# An antibody Fv against a rubrerythrin diiron-binding domain

The target was a bacterial rubrerythrin diiron-binding domain-containing protein: MIAHDETQVWRLIMDVYEFAMQMEKDGEEHYLDLVKRSSSPGLQKIFTLLAGEEVEHYKYIDQLRQQSAVPQVKNRKVLKNVRNIFIEMREQKEATQAETAITIDAYRHARDIEEKSKTFYLERAKETKDGKIKLIFEQLAAEEEKHLHIMQNIVDFVSRSDPGNWLENAEWHHIDEY

The starting Fv, numbered sequentially along each chain: VH: QVQLQESGPGLVKPSETLSLTCTVSGGSIIENFVGWGWIRQPPGKGLEWIGSINRLGNTFYNPSLKSRVTISVDTSKNQFSLKMNSMTAADTAVYYCARERQSISFTQGFKVKIYFDYWGQGTLVTVSS VL: QSALTQPPSVSGAPGQRVAISCTGSSANIGAYSSAHWYQQLPRTAPKLLIYGNSKRPSGVPDRFSGSQSGTSASLVITGLQPEDEADYFCQSFDISLLASVFGTGTKVTVL

Structure prediction before any mutation:
């Protein structure tokens, strides 16, 4: 019988900041792998952008861990930048090629990772009594939720049986969320 | 580059306490994401993990050895140590110190990755009267 | 308190493929822990060969590969060379025992 939930083992091995930093580094590496897997130049741009977001999250957590000045989480306008990439993809009629099933599963995995990351930061925000640290964790959770929505839209787009039209329909239904 | 070197007596009498020290150079003993472990290998036999200590001071011991093993860190000397009480002939082995990488793969469902990436050369400890 | 189980020996001719199994339990290989592999040449310390089921550290040739399925892991050596004759150990962390566990070891003989 397993004595611990798998999600709690990290507490015995490392502190919360070290775990969060590994979580963000894993996320960066995963998005860079998606750049290699994707056949879509537009999606490659989106994954490169999201990898950069994980690098910035790593830096914020490292600053909190070192007990230096509380970092200022910048608005990096990720949703606006992704929206502009989707518009460019539509204008170039780029999304006409179906992705492989293995690649689509990798996109679903990235979506699931983002949901777990959001949940992690929300739970840590509830645990801390330091109001500035709580705010940082809540801001990071909100950033992960933006990433989650981006990845869910990508999964929906690439899972369609008619890839030639999926950007036009899905773009109109979701573009105002950005 | 991180290097590890074991030091201590090569001969211990039955019932006495083994005391070994591992000196770490080329890196800090309080480096993030690492811990420090002791592994032994009786002559002609396999590897047996004895115990580890992490940056937070948490210790993990082989359940079969736990009652007689203590691992500690001296940060001022960049060293960690093993003490093992009540030595017997069955404890004759090469004793290795090693750096323990401590990570969790978030992308693979919180899988633990705990492994030993740098090892000392080992020191033979013989338990004999 | 279980060791990871490996075959005691495997052999192959130069250029051939050999595979080494490592059988654990749900507490130490699979959903909760990754498997790692070490090569031990005669009279030397073990050397990390594979970590995280399948990753190679810098300097390890790509003819060494690892995988994991269920509660078992596998080390594969393709293009077997005479210098690959060594003992090979798997290792994982058992989350129930909170303990690192080594496999029983496999001697690879190059014929």
């Amino acid at each position: 019988m397993i004595a611990h939930d798998e999600t709690q083992v990290w507490r015995l091995i490392m502190d919360v900041y070290e775990f969060a930093m590994q979580m963000e580094k894993d996320g960066e590496e995963h998005y860079l792998d998606l750049v290699k897997r994707s056949s879509s130049p537009g999606l490659q741009k989106i994954f490169t952008l999201l990898a950069g977001e994980e690098v910035e999250h790593y830096k914020y957590i490292d600053q909190l861990r070192q007990q230096s000045a509380v970092p200022q989480v910048k608005n990096r306008k990720v949703l606006k930048n992704v929206r502009n990439i989707f518009i460019e993809m539509r204008e170039q009629k780029e999304a006409t090629q179906a992705e492989t099933a293995i690649t689509i599963d990798a996109y679903r995995h990235a979506r699931d990772i983002e949901e777990k990351s959001k949940t992690f930061y929300l739970e840590r925000a509830k645990e801390t009594k330091d109001g500035k640290i709580k705010l940082i964790f809540e801001q990071l959770a909100a950033e992960e939720e933006k990433h989650l929505h981006i990845m869910q839209n990508i999964v929906d787009f690439v899972s369609r049986s008619d890839p030639g039209n999926w950007l036009e329909n899905a773009e109109w239904h979701h573009i105002d969320e950005y | 580059q991180v290097q590890l070197q074991e030091s201590g007596p090569g001969l211990v009498k039955p019932s006495e306490t083994l005391s070994l020290t591992c000196t770490v150079s080329g890196g800090s003993i309080i480096e993030n994401f690492v811990g420090w472990g002791w592994i032994r290998q009786p002559p002609g036999k396999g590897l047996e993990w004895i115990g580890s200590i992490n940056r937070l001071g948490n210790t993990f011991y082989n359940p079969s050895l736990k009652s007689r093993v203590t691992i500690s860190v001296d940060t001022s000397k960049n060293q960690f140590s093993l003490k093992m009480n009540s030595m017997t002939a069955a404890d004759t082995a090469v004793y290795y110190c090693a750096r323990e990488r401590q990570s969790i793969s978030f992308t693979q469902g919180f899988k633990v990755k705990i492994y030993f990436d740098y090892w000392g050369q080992g020191t033979l400890v013989t338990v004999s009267s | 308190q279980s060791a990871l189980t490996q075959p005691p020996s495997v052999s192959g001719a130069p250029g051939q493929r050999v595979a080494i199994s490592c059988t654990g339990s749900s507490a130490n290989i699979g959903a909760y822990s990754s498997a790692h592999w070490y090569q031990q040449l005669p009279r030397t310390a073990p050397k990390l060969l594979i970590y995280g089921n399948s990753k190679r550290p810098s300097g390890v040739p790509d003819r060494f590969s690892g995988s994991q399925s269920g509660t078992s892991a596998s080390l594969v050596i393709t293009g077997l060379q005479p210098e690959d004759e060594a003992d090979y150990f798997c290792q994982s962390f058992d989350i129930s025992l909170l303990a690192s566990v080594f496999g029983t070891g496999t001697k690879v003989t190059v014929l």

All structures and binding outcomes here were computed, and none was measured.

## Light CDR3 and heavy CDR3

With light Ser96Phe, contact with the target was predicted to persist unchanged. This CDR3 serine grazed target Ile2, and phenylalanine merely grazed target Glu6 instead, suggesting that the ring found little to lie against. The starting design remained the template.

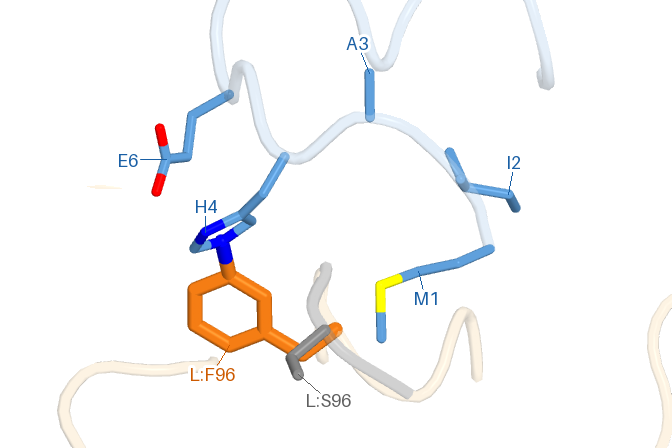
Light Ser96Phe near target Ile2 and Glu6, with the old side chain gray, the new one orange and target residues blue. The close-ups each come from a single predicted structure, whose polar contacts are dashed; the discussion ignores those that don't recur across predictions.

With heavy Ser103Thr, the modelled complex seemed just as tightly bound. Serine, in CDR3, brushed target Met14 and Gln22. Threonine, one methyl larger, packed against Gln22, and heavy Val112 met target Ile13, but these additions apparently counted for little.

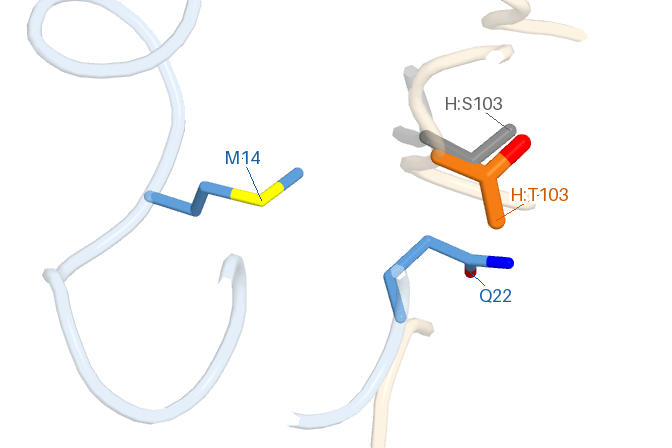
Heavy Ser103Thr with target Met14 and Gln22.

Heavy Thr107Asp maintained predicted binding. Threonine made a backbone hydrogen bond to target His109 and leaned on Ile113. Aspartate still hydrogen-bonded to the histidine but gave up the nonpolar contact, so the polar link may have been the more useful one.

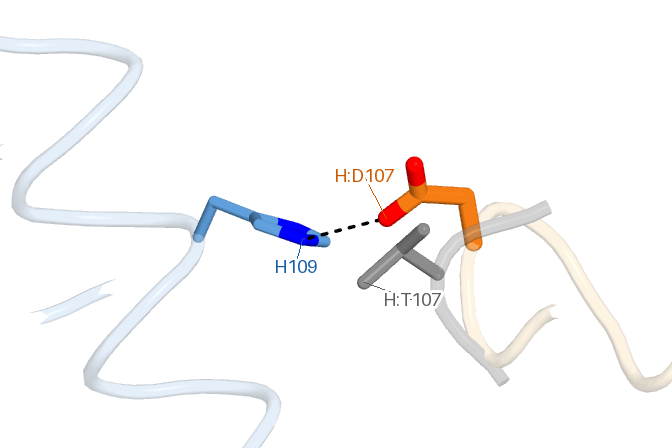
Heavy Thr107Asp beside target His109, with the old binder laid onto the new pose.

When light Ser96Leu was applied, the computed interaction held steady. The faint touch on target Ile2 disappeared, and leucine found no lasting partner. A hydrophobic side chain generally helps only where it can be buried.

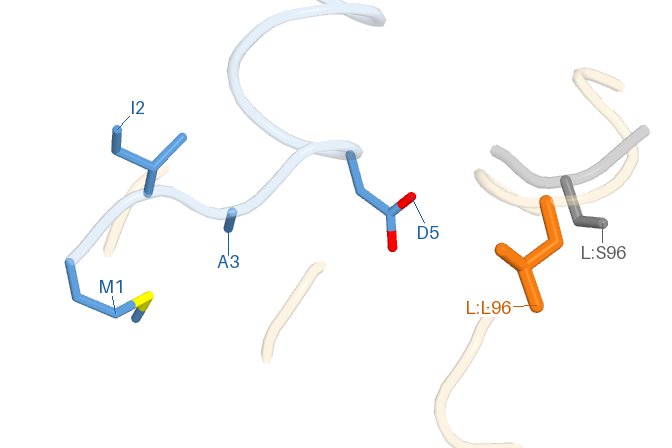
Light Ser96Leu near target Met1, Ile2, Ala3 and Asp5.

The heavy Phe106Arg variant seemed about as tightly bound in the model. Phenylalanine sat among target Phe19, Met23, Asp26, Ile113 and Lys116. Arginine kept the packing on Met23 and Ile113 and the backbone hydrogen bond to Asp26, while forming salt bridges with target Glu54, Glu114 and Glu144. Light Lys55 also paired with target Glu29. The new charge pairs plausibly just offset the lost packing and the cost of taking charges out of water. The template stayed as it was.

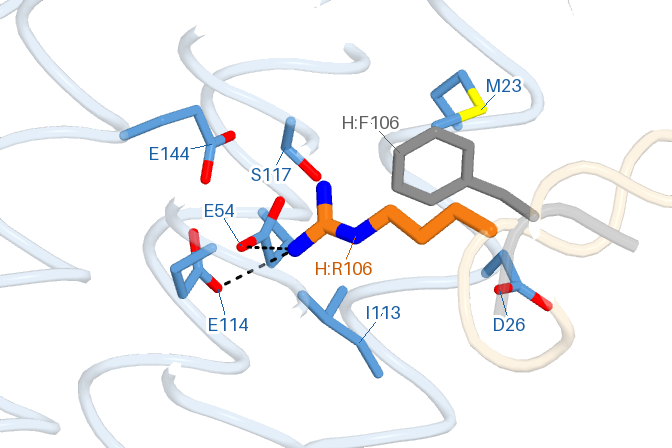
Heavy Phe106Arg among target Met23, Asp26, Glu54, Ile113, Glu114 and Glu144.

## The light-chain loops

With light Ala31Val, predicted binding was maintained. This CDR1 alanine had no stable contact, and valine only just reached target Glu6, probably too lightly to matter.

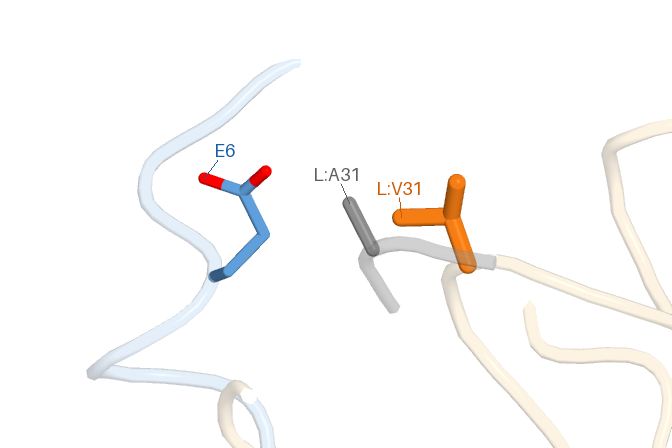
Light Ala31Val beside target Glu6.

Light Ser26Asn was expected to leave the interaction unchanged. Neither side chain at this CDR1 position engaged the target, so the amide had no partner there.

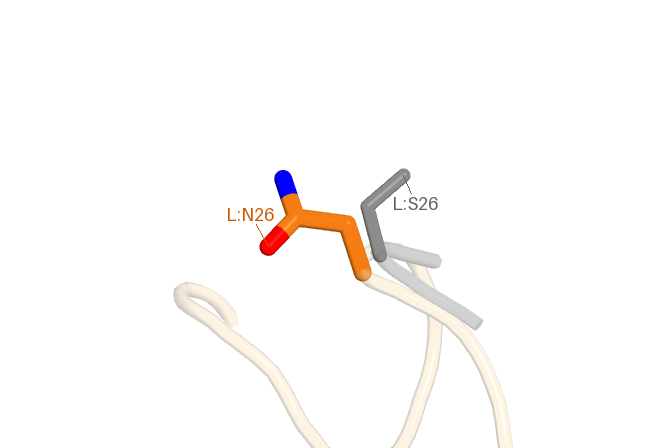
Light Ser26Asn, with no target residue close enough to be drawn.

With light Ser96Asn, the computed complex seemed no tighter or looser. A glancing contact with target Met1 replaced the one with Ile2. Aromatic, aliphatic and polar replacements had now fared alike here, which suggested a position outside the working interface.

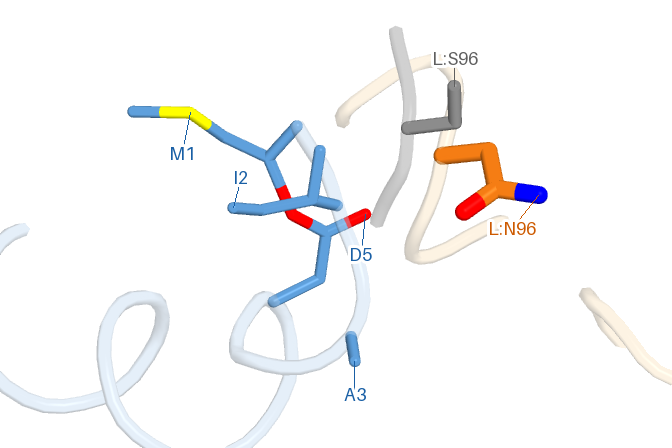
Light Ser96Asn near target Met1, Ile2, Ala3 and Asp5.

## Across the three heavy-chain loops

Heavy Phe60Tyr reduced predicted binding. The CDR2 phenylalanine rested on target Leu12, and tyrosine covered both Leu12 and Ile13. The contacts alone did not explain the decline, though a hydroxyl may be unwelcome beside two aliphatic side chains.

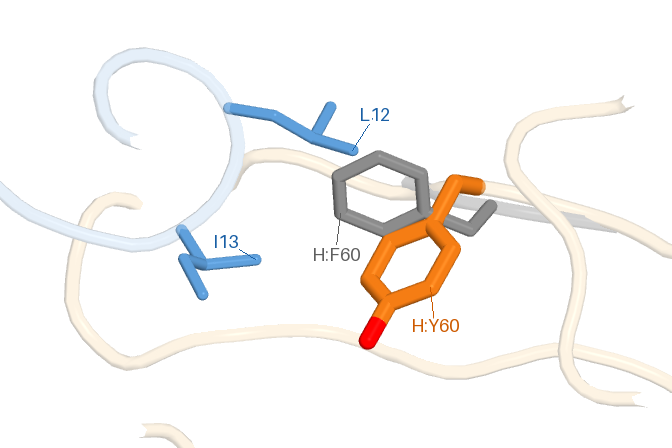
Heavy Phe60Tyr with target Leu12 and Ile13.

When heavy Gly109Tyr was applied, the modelled interaction strengthened. Glycine, in CDR3, scarcely reached target Glu6, whereas tyrosine packed against target Lys116. An aromatic face suits the long hydrocarbon stem of lysine, and replacing glycine may also have steadied the loop. This variant became the template.

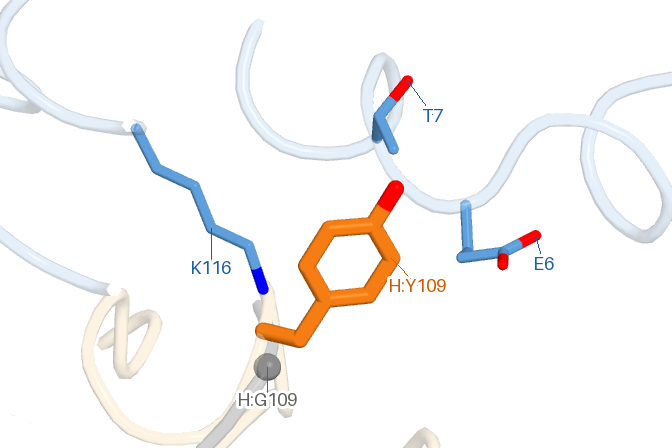
Heavy Gly109Tyr with target Glu6, Thr7 and Lys116.

With heavy Phe33Tyr, the predicted complex seemed more loosely bound. The CDR1 phenylalanine lay across target Glu18, Met21 and Gln22. Tyrosine hydrogen-bonded to the Glu18 backbone but packed only on that residue. Elsewhere, packing shifted, and hydrogen bonds from heavy Asn54 to target Ile13 and from heavy Gln102 to target Gln22 vanished. The new bond apparently could not repay these losses, and the swap was dropped.

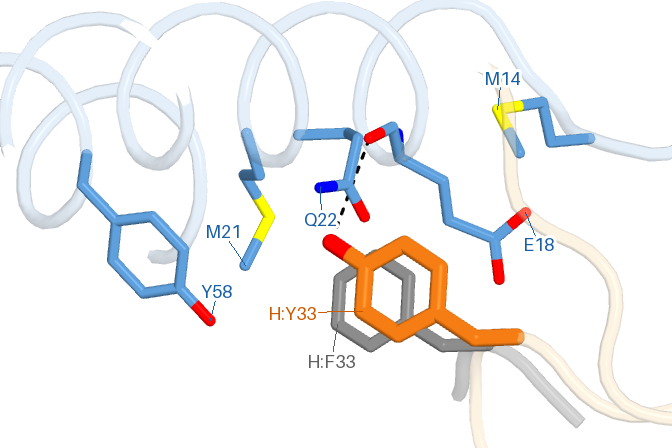
Heavy Phe33Tyr with target Glu18, Met21 and Gln22.

## Around target Glu6, Leu12 and Asp15

Light Leu98Lys lowered predicted binding. Both side chains at this CDR3 position packed on target Leu12, but with lysine, heavy Asn54 and Asn58 lost their hydrogen bonds to the Leu12 backbone. Some new heavy CDR2 packing appeared. Even so, a flexible, charged residue on this nonpolar spot seemed to unsettle the bonds around it.

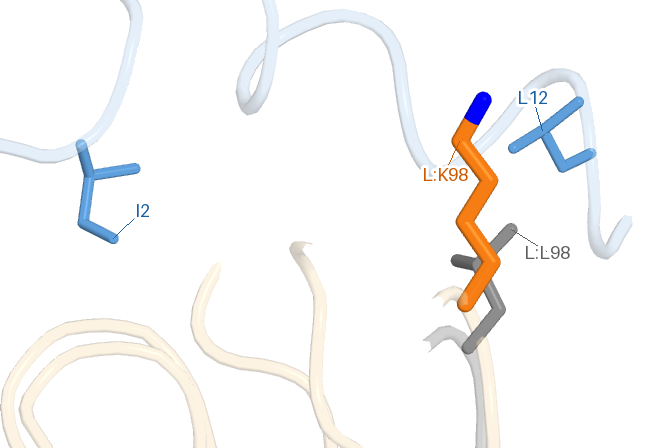
Light Leu98Lys with target Ile2 and Leu12.

When light Tyr32Asp was applied, the computed interaction weakened. The CDR1 tyrosine lay against target Glu6. Aspartate still touched it, but put two negative charges close together. Repulsion, along with loss of the broad ring, was the likely cause.

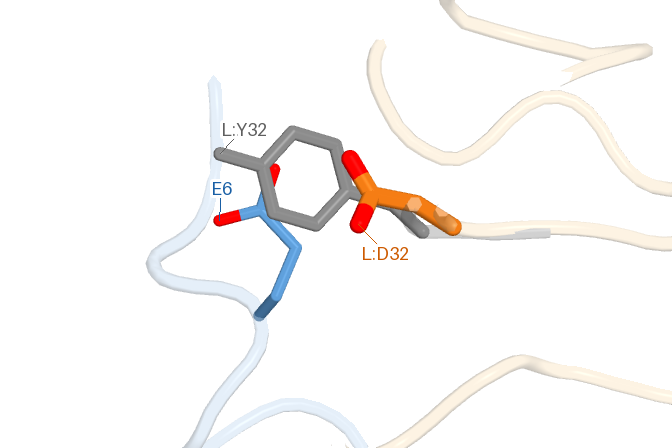
Light Tyr32Asp beside target Glu6.

With heavy Arg55Pro, the complex seemed looser in the model. The CDR2 arginine formed salt bridges with target Asp15 and Glu18, and proline made no stable contact. Heavy Asn54 and Asn58 again let go of the target Leu12 backbone, so proline probably disturbed the loop as well as removing a well-matched charge. The template kept its arginine.

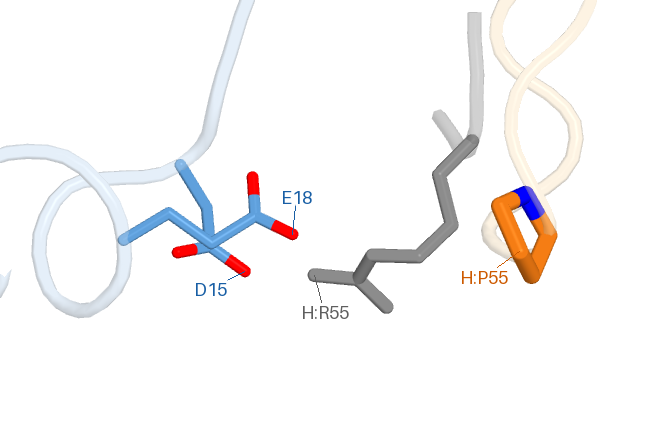
Heavy Arg55Pro with target Asp15 and Glu18.

## The target helix from Glu18 to Asp26

Heavy Ser105Leu enhanced predicted binding. This CDR3 serine hydrogen-bonded to target Asp26, which leucine only skimmed, so the local contacts did not explain the gain. New packing appeared elsewhere: heavy Leu56 on target Asp15, heavy Phe60 on target Ile13, and heavy Tyr109 on target Glu6. The Fv may have settled into a better fit overall. The swap joined heavy Tyr109 in the template.

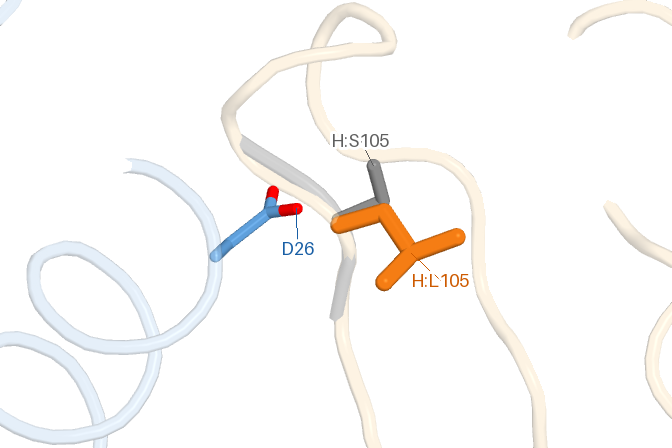
Heavy Ser105Leu beside target Asp26.

When heavy Phe33Trp was applied, contact with the target was predicted to strengthen. Like tyrosine earlier, tryptophan hydrogen-bonded to the backbone of target Glu18, but it also preserved the phenylalanine's packing on Glu18, Met21 and Gln22. Nearby, heavy Asn32 traded a hydrogen bond with target Arg65 for packing on Glu18, and heavy Leu56 replaced heavy Phe60 against target Ile13. The indole probably helped by donating a hydrogen bond without surrendering coverage of the helix. This swap was carried forward.

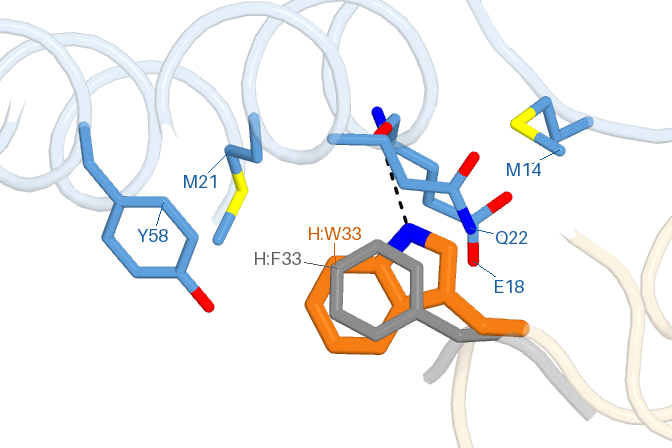
Heavy Phe33Trp with target Glu18, Met21 and Gln22.

## The interface as a whole

The best design combined heavy Phe33Trp/Ser105Leu/Gly109Tyr. Its interface was modelled with confidence, and it was predicted to bind far better than the starting Fv.

Its sequences: VH: QVQLQESGPGLVKPSETLSLTCTVSGGSIIENWVGWGWIRQPPGKGLEWIGSINRLGNTFYNPSLKSRVTISVDTSKNQFSLKMNSMTAADTAVYYCARERQSILFTQYFKVKIYFDYWGQGTLVTVSS VL: QSALTQPPSVSGAPGQRVAISCTGSSANIGAYSSAHWYQQLPRTAPKLLIYGNSKRPSGVPDRFSGSQSGTSASLVITGLQPEDEADYFCQSFDISLLASVFGTGTKVTVL

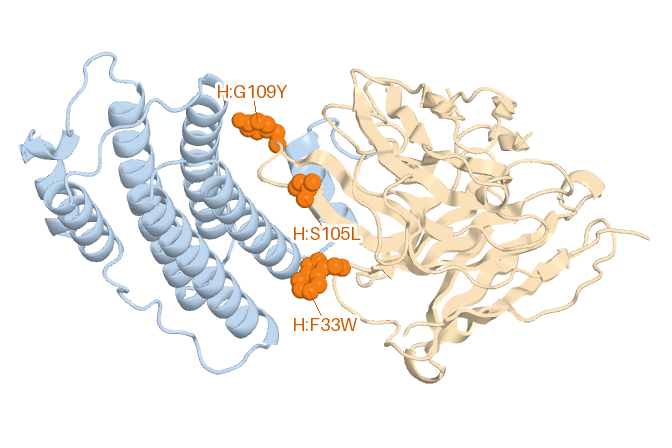
The whole final complex, with the target pale blue, the binder pale orange and side chains that differ from the start as orange spheres.

The predictions favored an interface carried mainly by the heavy chain. In CDR1, position 33 did best with a broad ring that both covered target Glu18, Met21 and Gln22 and bonded to the Glu18 backbone. In CDR2, they favored arginine at 55 against target Asp15 and Glu18, with Asn54 and Asn58 holding the target backbone at Leu12. The nonpolar side chain of that leucine suited heavy Phe60 and light Leu98.

In heavy CDR3, they favored leucine over serine at 105, and tyrosine over glycine at 109, where the ring finally lay against target His109 and Lys116. Heavy Ile104, Phe106 and Phe110 surrounded target Phe19, although 104 and 110 were never varied and 106 accepted arginine. Heavy 103 and 107 and light 26, 31 and 96 tolerated the swaps tried without predicted benefit.

The predictions argued against tyrosine at heavy 33 or 60, proline at heavy 55, lysine at light 98, and an acid at light 32 beside target Glu6.